Client: My target is an archease domain-containing protein from Nitrososphaerota: MRLSYRILDHATDAIVEVRAGSLDEAFTAAGRAVAEITLDTGSVKEIEEREITASGEDLHYLLFNWLEEVIYQIITGGFAISRISAKISGDKRTVRASTFGEPIDLERHGFHVEIKAPTFHEMEIDESDGVRLRFLLDL

The starting nanobody is: DVQLQESGGGLVQAGGSLRLSCAASGSIDDFLSTGWWRQAPGKEREFVARIVYNEPPELADSVKGRFTISIDSAENTLALQMNRLKPEDTAVYYCFAYEHGKYWGQGTQVTVSS

Predicted starting complex, target first:
Amino acid sequence: MRLSYRILDHATDAIVEVRAGSLDEAFTAAGRAVAEITLDTGSVKEIEEREITASGEDLHYLLFNWLEEVIYQIITGGFAISRISAKISGDKRTVRASTFGEPIDLERHGFHVEIKAPTFHEMEIDESDGVRLRFLLDL
Amino acid sequence: DVQLQESGGGLVQAGGSLRLSCAASGSIDDFLSTGWWRQAPGKEREFVARIVYNEPPELADSVKGRFTISIDSAENTLALQMNRLKPEDTAVYYCFAYEHGKYWGQGTQVTVSS
Repeated sequence: MRLSYRILDHATDAIVEVRAGSLDEAFTAAGRAVAEITLDTGSVKEIEEREITASGEDLHYLLFNWLEEVIYQIITGGFAISRISAKISGDKRTVRASTFGEPIDLERHGFHVEIKAPTFHEMEIDESDGVRLRFLLDL
Repeated sequence: DVQLQESGGGLVQAGGSLRLSCAASGSIDDFLSTGWWRQAPGKEREFVARIVYNEPPELADSVKGRFTISIDSAENTLALQMNRLKPEDTAVYYCFAYEHGKYWGQGTQVTVSS
């Protein structure tokens, strides 16, 4: 599994790329990117376990809705995530995940940037040789 | 939704072994996570062991090397093998599962006498 992300010029977007052996691993890594872009996950203690569920009519909508739910749990839910474990349904229309972490402590976790939303712009999902994801996050 | 039932608790001398079992109403292989927590009198419930989907088993530091967690897919049960038991392991042991929400068993008492 390989995850990379970078902030684009003028800090308008972040681009995320994932290569993984399965959709489960790919969505896990995508959610991890959201958490790592938002705050310092290395300082997060795994005190509490929570769940995220998302659905979509196809994989593009599923990925979009998954990313929105991860952003929501952090920003609105006030939950700093250190670890994610995602499971995609057999029909590829639902993702369920355990998230591990604690309530956000801004001094300890070091808030980086608030992600406003994922986008469909230039979203790529390729399952022909393992799984490759590419997507943009609006900052 | 998911029903969990623990068994295998009891009284054992220090240094002895017990094996806890948790029967589940849903397919245990499909759970997001499942495991064991324990609560001693006057203390908060504490993590013992868990199996998270697609990850190796995880154990609390206090039980590493003594306890083993496993899933028996054929029997649809979660097990906790507890070896080299200490009086400090005395507690009610709870099975848990995450499957569209968090579910707990009723608990089983483990008492380790010195």

How does it sit on the target?

Consultant: It has no reliably predicted placement. All structures and binding outcomes here are computed rather than measured, and may be mistaken. Numbering runs sequentially along each chain, not by an antibody scheme.

Client: Is Glu99→Met/His100→Gly, in CDR3, harmful or helpful to the complex?

Consultant: Helpful, by prediction, and this design becomes the template for further swaps. A defined pose appears, with the Gly100 backbone hydrogen-bonding to target Glu51 and Met99 grazing target Glu51 and Arg96. Glycine may let the loop approach the target's strand, but neither swap is tested alone.

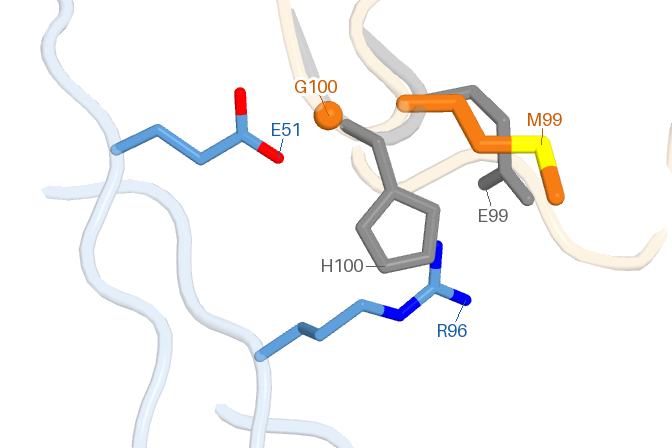
Glu99→Met/His100→Gly near target Glu51 and Arg96, with old side chains gray, new ones orange and target residues blue. Each close-up shows one of several predicted models, with close polar atoms joined by dashes; only those that persist from model to model count as bonds in the text.

Client: Suppose Arg50→Ile were present in CDR2. Would this be a poorer binder?

Consultant: Yes, a poorer one is predicted. Binder Arg50 forms a salt bridge with target Glu49 and rests against target Phe100, despite the like charge of target Arg83 nearby. Isoleucine is shorter and uncharged, and the pose becomes uncertain.

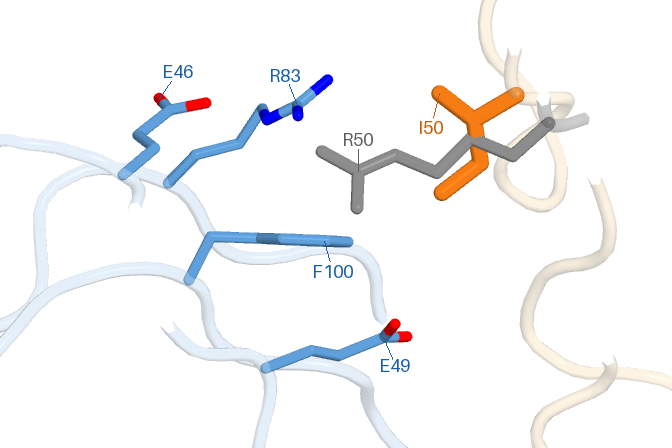
Arg50→Ile beside target Glu46, Glu49, Arg83 and Phe100.

Client: Does Arg50→Ile/Tyr53→Arg reduce binding?

Consultant: Yes, predicted binding falls sharply, with no clear placement. Tyr53, also in CDR2, hydrogen-bonds to Asp24 on a target helix and lies against target Asp24, Ala86 and Lys87, while its backbone bonds to target Ser85. Losing that ring probably compounds the damage from Ile50.

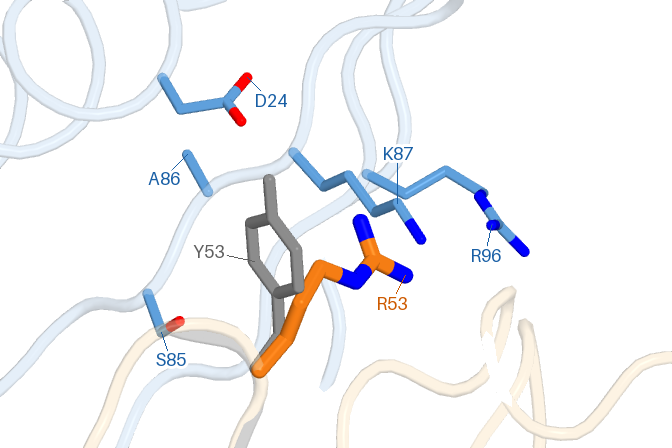
Tyr53→Arg laid onto the template's pose, near target Asp24, Ser85, Ala86 and Lys87.

Client: Does the CDR1 variant Asp30→Asn/Leu32→Val lose or gain affinity relative to the template?

Consultant: Neither, as modelled, so the template stays. Asn30 gives up a salt bridge to target Lys87. The smaller Val32 keeps target Arg96 and Ala97 but loses Glu51. Binder Tyr98 picks up contact with target Arg50, perhaps compensating.

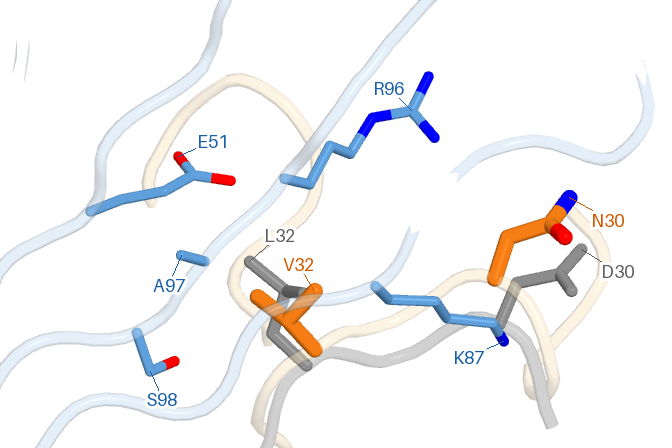
Asp30→Asn/Leu32→Val near target Glu51, Lys87, Arg96 and Ala97.

Client: Tell me what Asp30→Arg/Glu58→Asp/Gly100→Asn does to affinity.

Consultant: It lowers predicted affinity greatly, leaving no dependable pose. In the template, Asp30 pairs with target Lys87, Glu58 in CDR2 pairs with target Arg83, and Gly100 bonds to target Glu51. Charge reversal, shorter reach and a less flexible loop could each contribute.

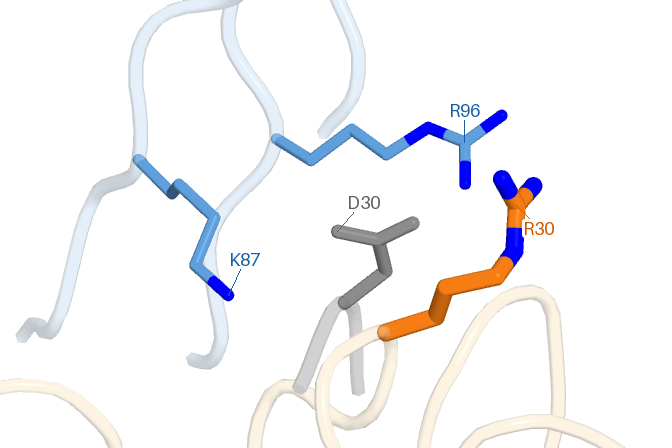
Asp30→Arg beside target Lys87 and Arg96.

Client: If Arg50→Glu were made, would binding suffer?

Consultant: Yes, it is expected to suffer badly. The binder no longer settles into place. An acid replaces the positive partner of target Glu49, and repulsion plausibly outweighs any attraction to target Arg83.

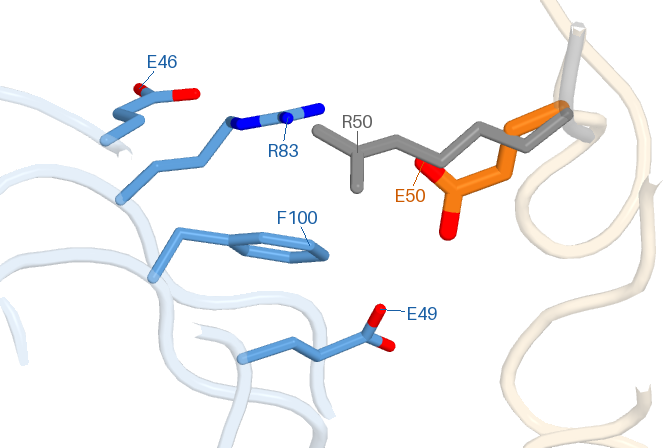
Arg50→Glu laid onto the template's pose, near target Glu46, Glu49, Arg83 and Phe100.

Client: Is Arg50→Lys/Tyr98→Gln/Gly101→Lys harmful or helpful?

Consultant: Very harmful in the prediction, with no convincing pose. Lysine keeps binder Arg50's charge but lacks its flat, branched tip. In CDR3, Tyr98's packing and hydrogen bond with target Glu49 are at stake, as is Gly101's backbone bond to target Glu51. The blame cannot be apportioned.

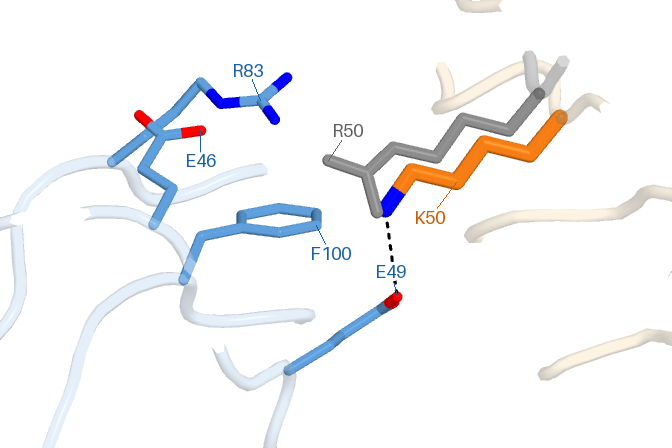
Arg50→Lys beside target Glu46, Glu49, Arg83 and Phe100.

Client: Suppose Tyr98→Phe were present. Would the binder be poorer?

Consultant: No, it is predicted to be better, and becomes the template. Removing the hydroxyl costs a hydrogen bond to the target's Glu49 backbone, but the ring now lies along target Glu49, Arg50 and Glu51, and Met99 settles against target Arg96. Broader packing seems to outweigh even the loss of binder Arg50's salt bridge to target Glu49.

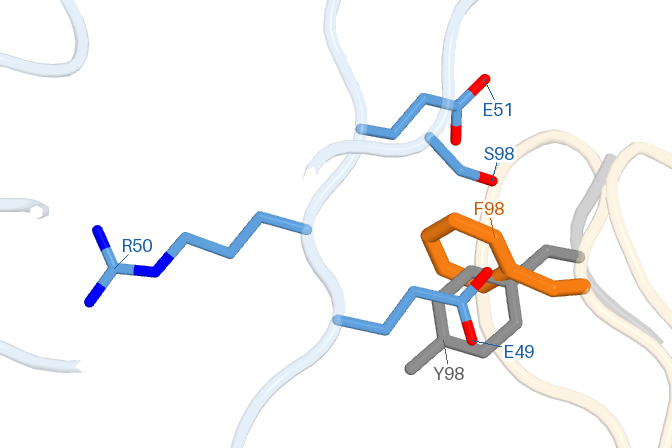
Tyr98→Phe beside target Glu49, Arg50, Glu51 and Ser98.

Client: Does Asn54→Leu/Glu55→Trp/Met99→Phe reduce binding?

Consultant: No, modelled binding increases, and all three swaps enter the template. In CDR2, Leu54 meets target Asp24 and Glu25, where asparagine only brushed Glu25. Trp55 trades a salt bridge with target Arg83 for packing against it, plus a hydrogen bond to the target's Ile84 backbone. Phe99 keeps contact with target Arg96, which gains a backbone hydrogen bond from binder Asp30. Aromatic rings suit arginine's flat face, though no single swap can claim the gain.

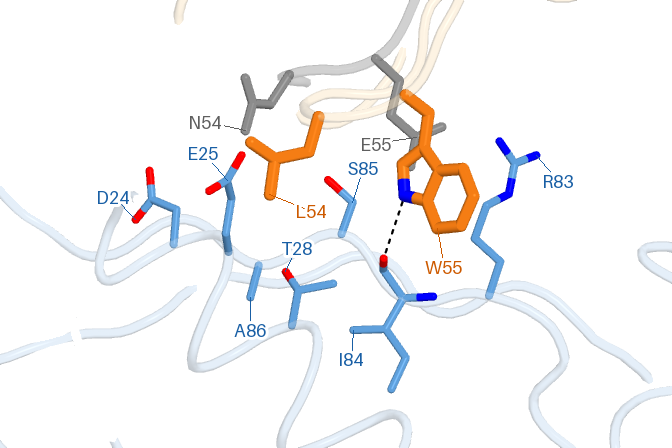
Asn54→Leu/Glu55→Trp near target Asp24, Glu25, Arg83 and Ile84.

Client: Does the Tyr53→Ile design lose or gain affinity?

Consultant: It loses a great deal of predicted affinity, and its placement is unresolved. Isoleucine cannot supply the hydroxyl's bond to target Asp24, and probably cannot match the ring's spread over target Ala86 and Lys87.

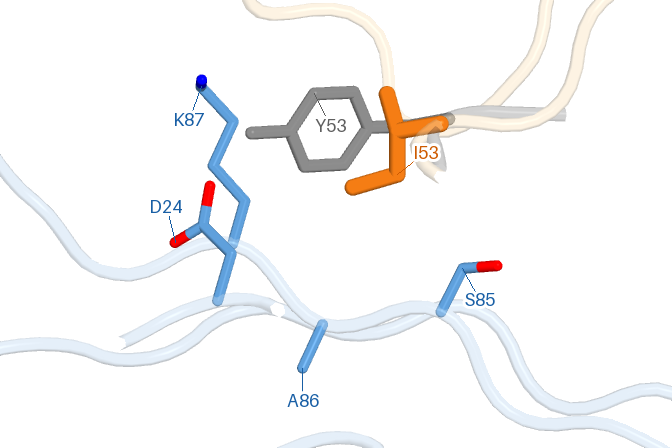
Tyr53→Ile beside target Asp24, Ser85, Ala86 and Lys87.

Client: Tell me what Phe98→Leu does to affinity.

Consultant: It raises computed affinity and joins the template. Leucine keeps target Glu49 and Glu51, exchanging target Arg50 for Ser98. Binder Gly101 regains its backbone bond to target Glu51, and binder Lys102 bonds to the target's Glu49 backbone. A smaller side chain may let CDR3 lie closer to the strand.

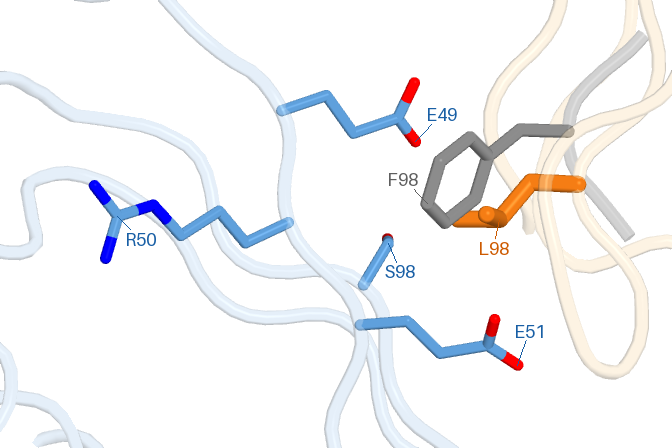
Phe98→Leu beside target Glu49, Arg50, Glu51 and Ser98.

Client: If Leu32→Pro were made, would binding suffer?

Consultant: Yes, predicted binding suffers. Proline keeps target Arg96 and Ala97 and adds Ser98, but loses Glu51. The valine design loses that contact too without a net penalty, so proline's rigid backbone is a likelier cause.

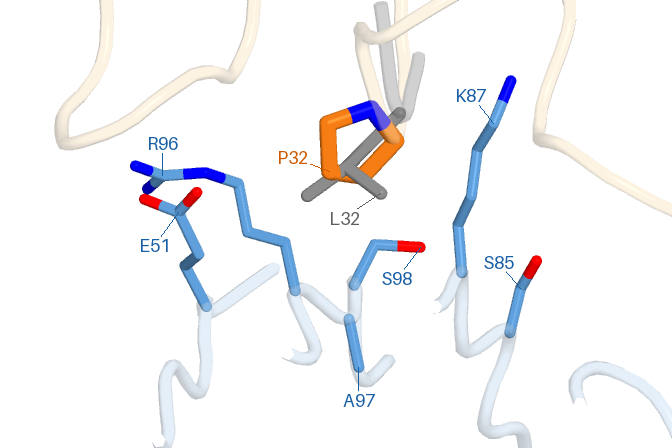
Leu32→Pro near target Glu51, Arg96, Ala97 and Ser98.

Client: Is Leu98→Pro/Gly101→Ala harmful or helpful?

Consultant: Strongly harmful, as modelled. Pro98 retains only target Glu49, Ala101 loses the bond to target Glu51, and Lys102 releases the target backbone. Binder Leu32 shifts from target Glu51 to Lys87, and new contacts from Asp30 and Phe99 do not compensate. Either swap could distort CDR3.

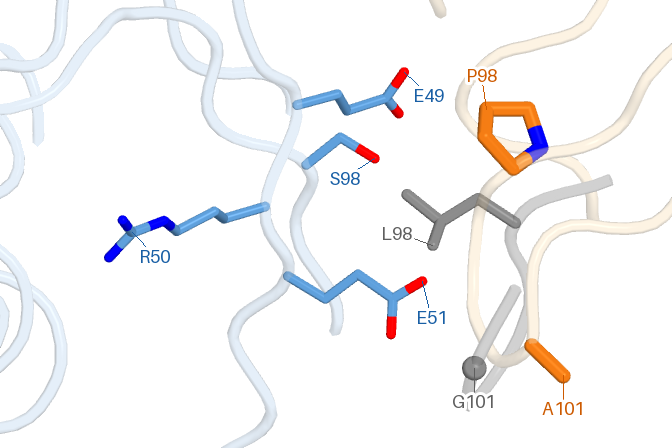
Leu98→Pro/Gly101→Ala near target Glu49, Arg50, Glu51 and Ser98.

Client: Suppose Leu98→Tyr were present. Would the binder be poorer?

Consultant: Yes, much poorer by prediction. Tyrosine touches target Glu49 and Glu51 but loses Ser98. Again Lys102's hydrogen bond disappears and Leu32 moves from target Glu51 to Lys87, suggesting that the bulky ring upsets the close fit.

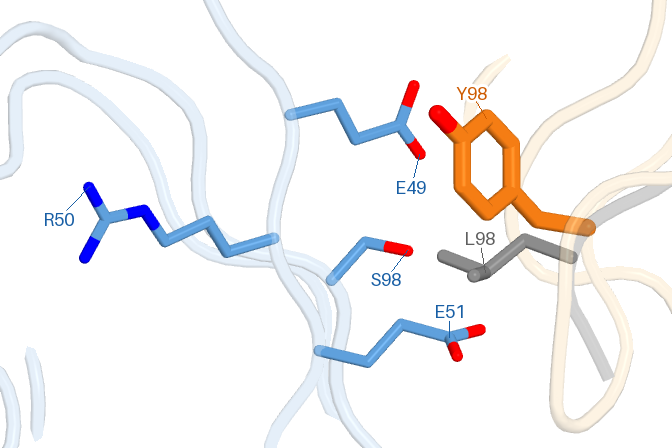
Leu98→Tyr beside target Glu49, Arg50, Glu51 and Ser98.

Client: Does Leu54→Asn/Phe99→Glu, restoring two starting residues, reduce binding?

Consultant: No, predicted binding increases, making this the template. By now Leu54 and Phe99 only skim the target. Asn54 makes no lasting contact, while Glu99 forms a salt bridge with target Arg96. Trp55 adds target Ser85 and Phe100, although binder Asp29 and Asp30 lose their bonds to target Lys87. The charge pair and the removal of underused hydrophobic groups may both help.

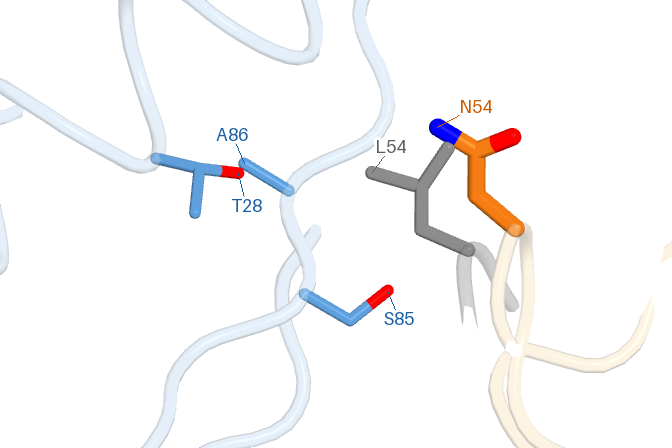
Leu54→Asn near target Thr28, Ser85 and Ala86.

Client: Does Asp29→Ser/Gly101→His lose or gain affinity against the template?

Consultant: It loses predicted affinity. In CDR1, Ser29 gives up only a faint contact with target Lys87. His101 merely grazes target Glu51, where glycine makes a backbone hydrogen bond. That looks the costlier loss, but the swaps are not separated.

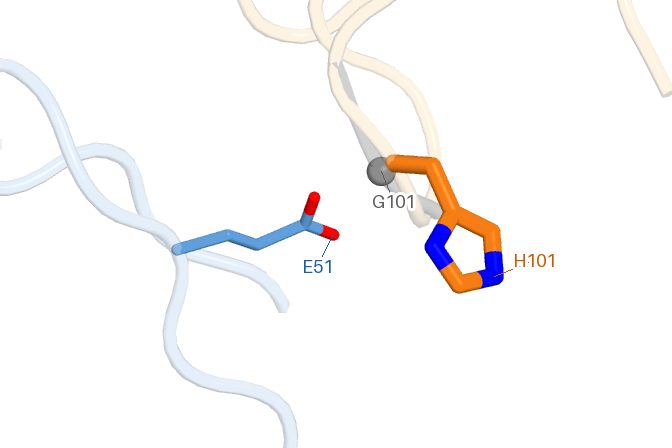
Gly101→His beside target Glu51.

Client: Which design is best overall?

Consultant: The current template, which differs from the start by Glu55→Trp/Tyr98→Leu/His100→Gly. It is predicted to bind far better, with a confidently modelled interface: DVQLQESGGGLVQAGGSLRLSCAASGSIDDFLSTGWWRQAPGKEREFVARIVYNWPPELADSVKGRFTISIDSAENTLALQMNRLKPEDTAVYYCFALEGGKYWGQGTQVTVSS

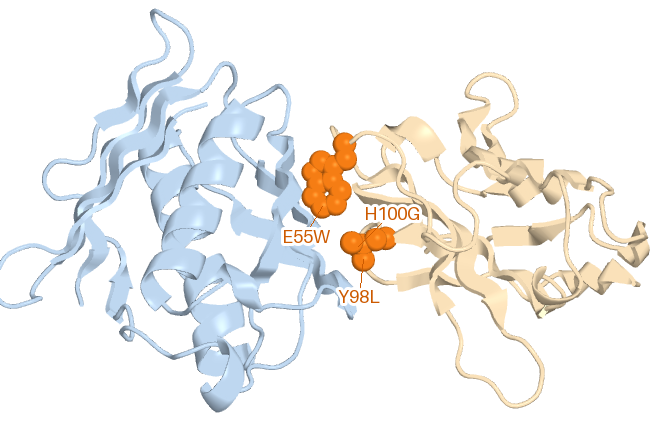
The final complex, with the target pale blue, the binder pale orange and side chains that differ from the start as orange spheres.

Client: What does this target want from a binder?

Consultant: The predictions favor close packing and backbone hydrogen bonds along its charged strands. In CDR3, that means leucine at 98, glycines at 100 and 101 bonding to target Glu51, Glu99 facing target Arg96, and Lys102 reaching the target's Glu49 backbone.

In CDR2, they favor Tyr53 at target Asp24, Trp55 and acidic Glu58 around target Arg83, and Val52 and Arg50 against target Phe100, with that arginine now pairing with target Glu46. In CDR1, they favor an aliphatic side chain at 32 against target Arg96 and Ala97.

They argue against replacing binder Arg50 or Tyr53, putting proline at 32, or returning tyrosine to 98. Proline at 98 and larger residues at 100 or 101 also look unfavorable, though that evidence comes only from combined swaps.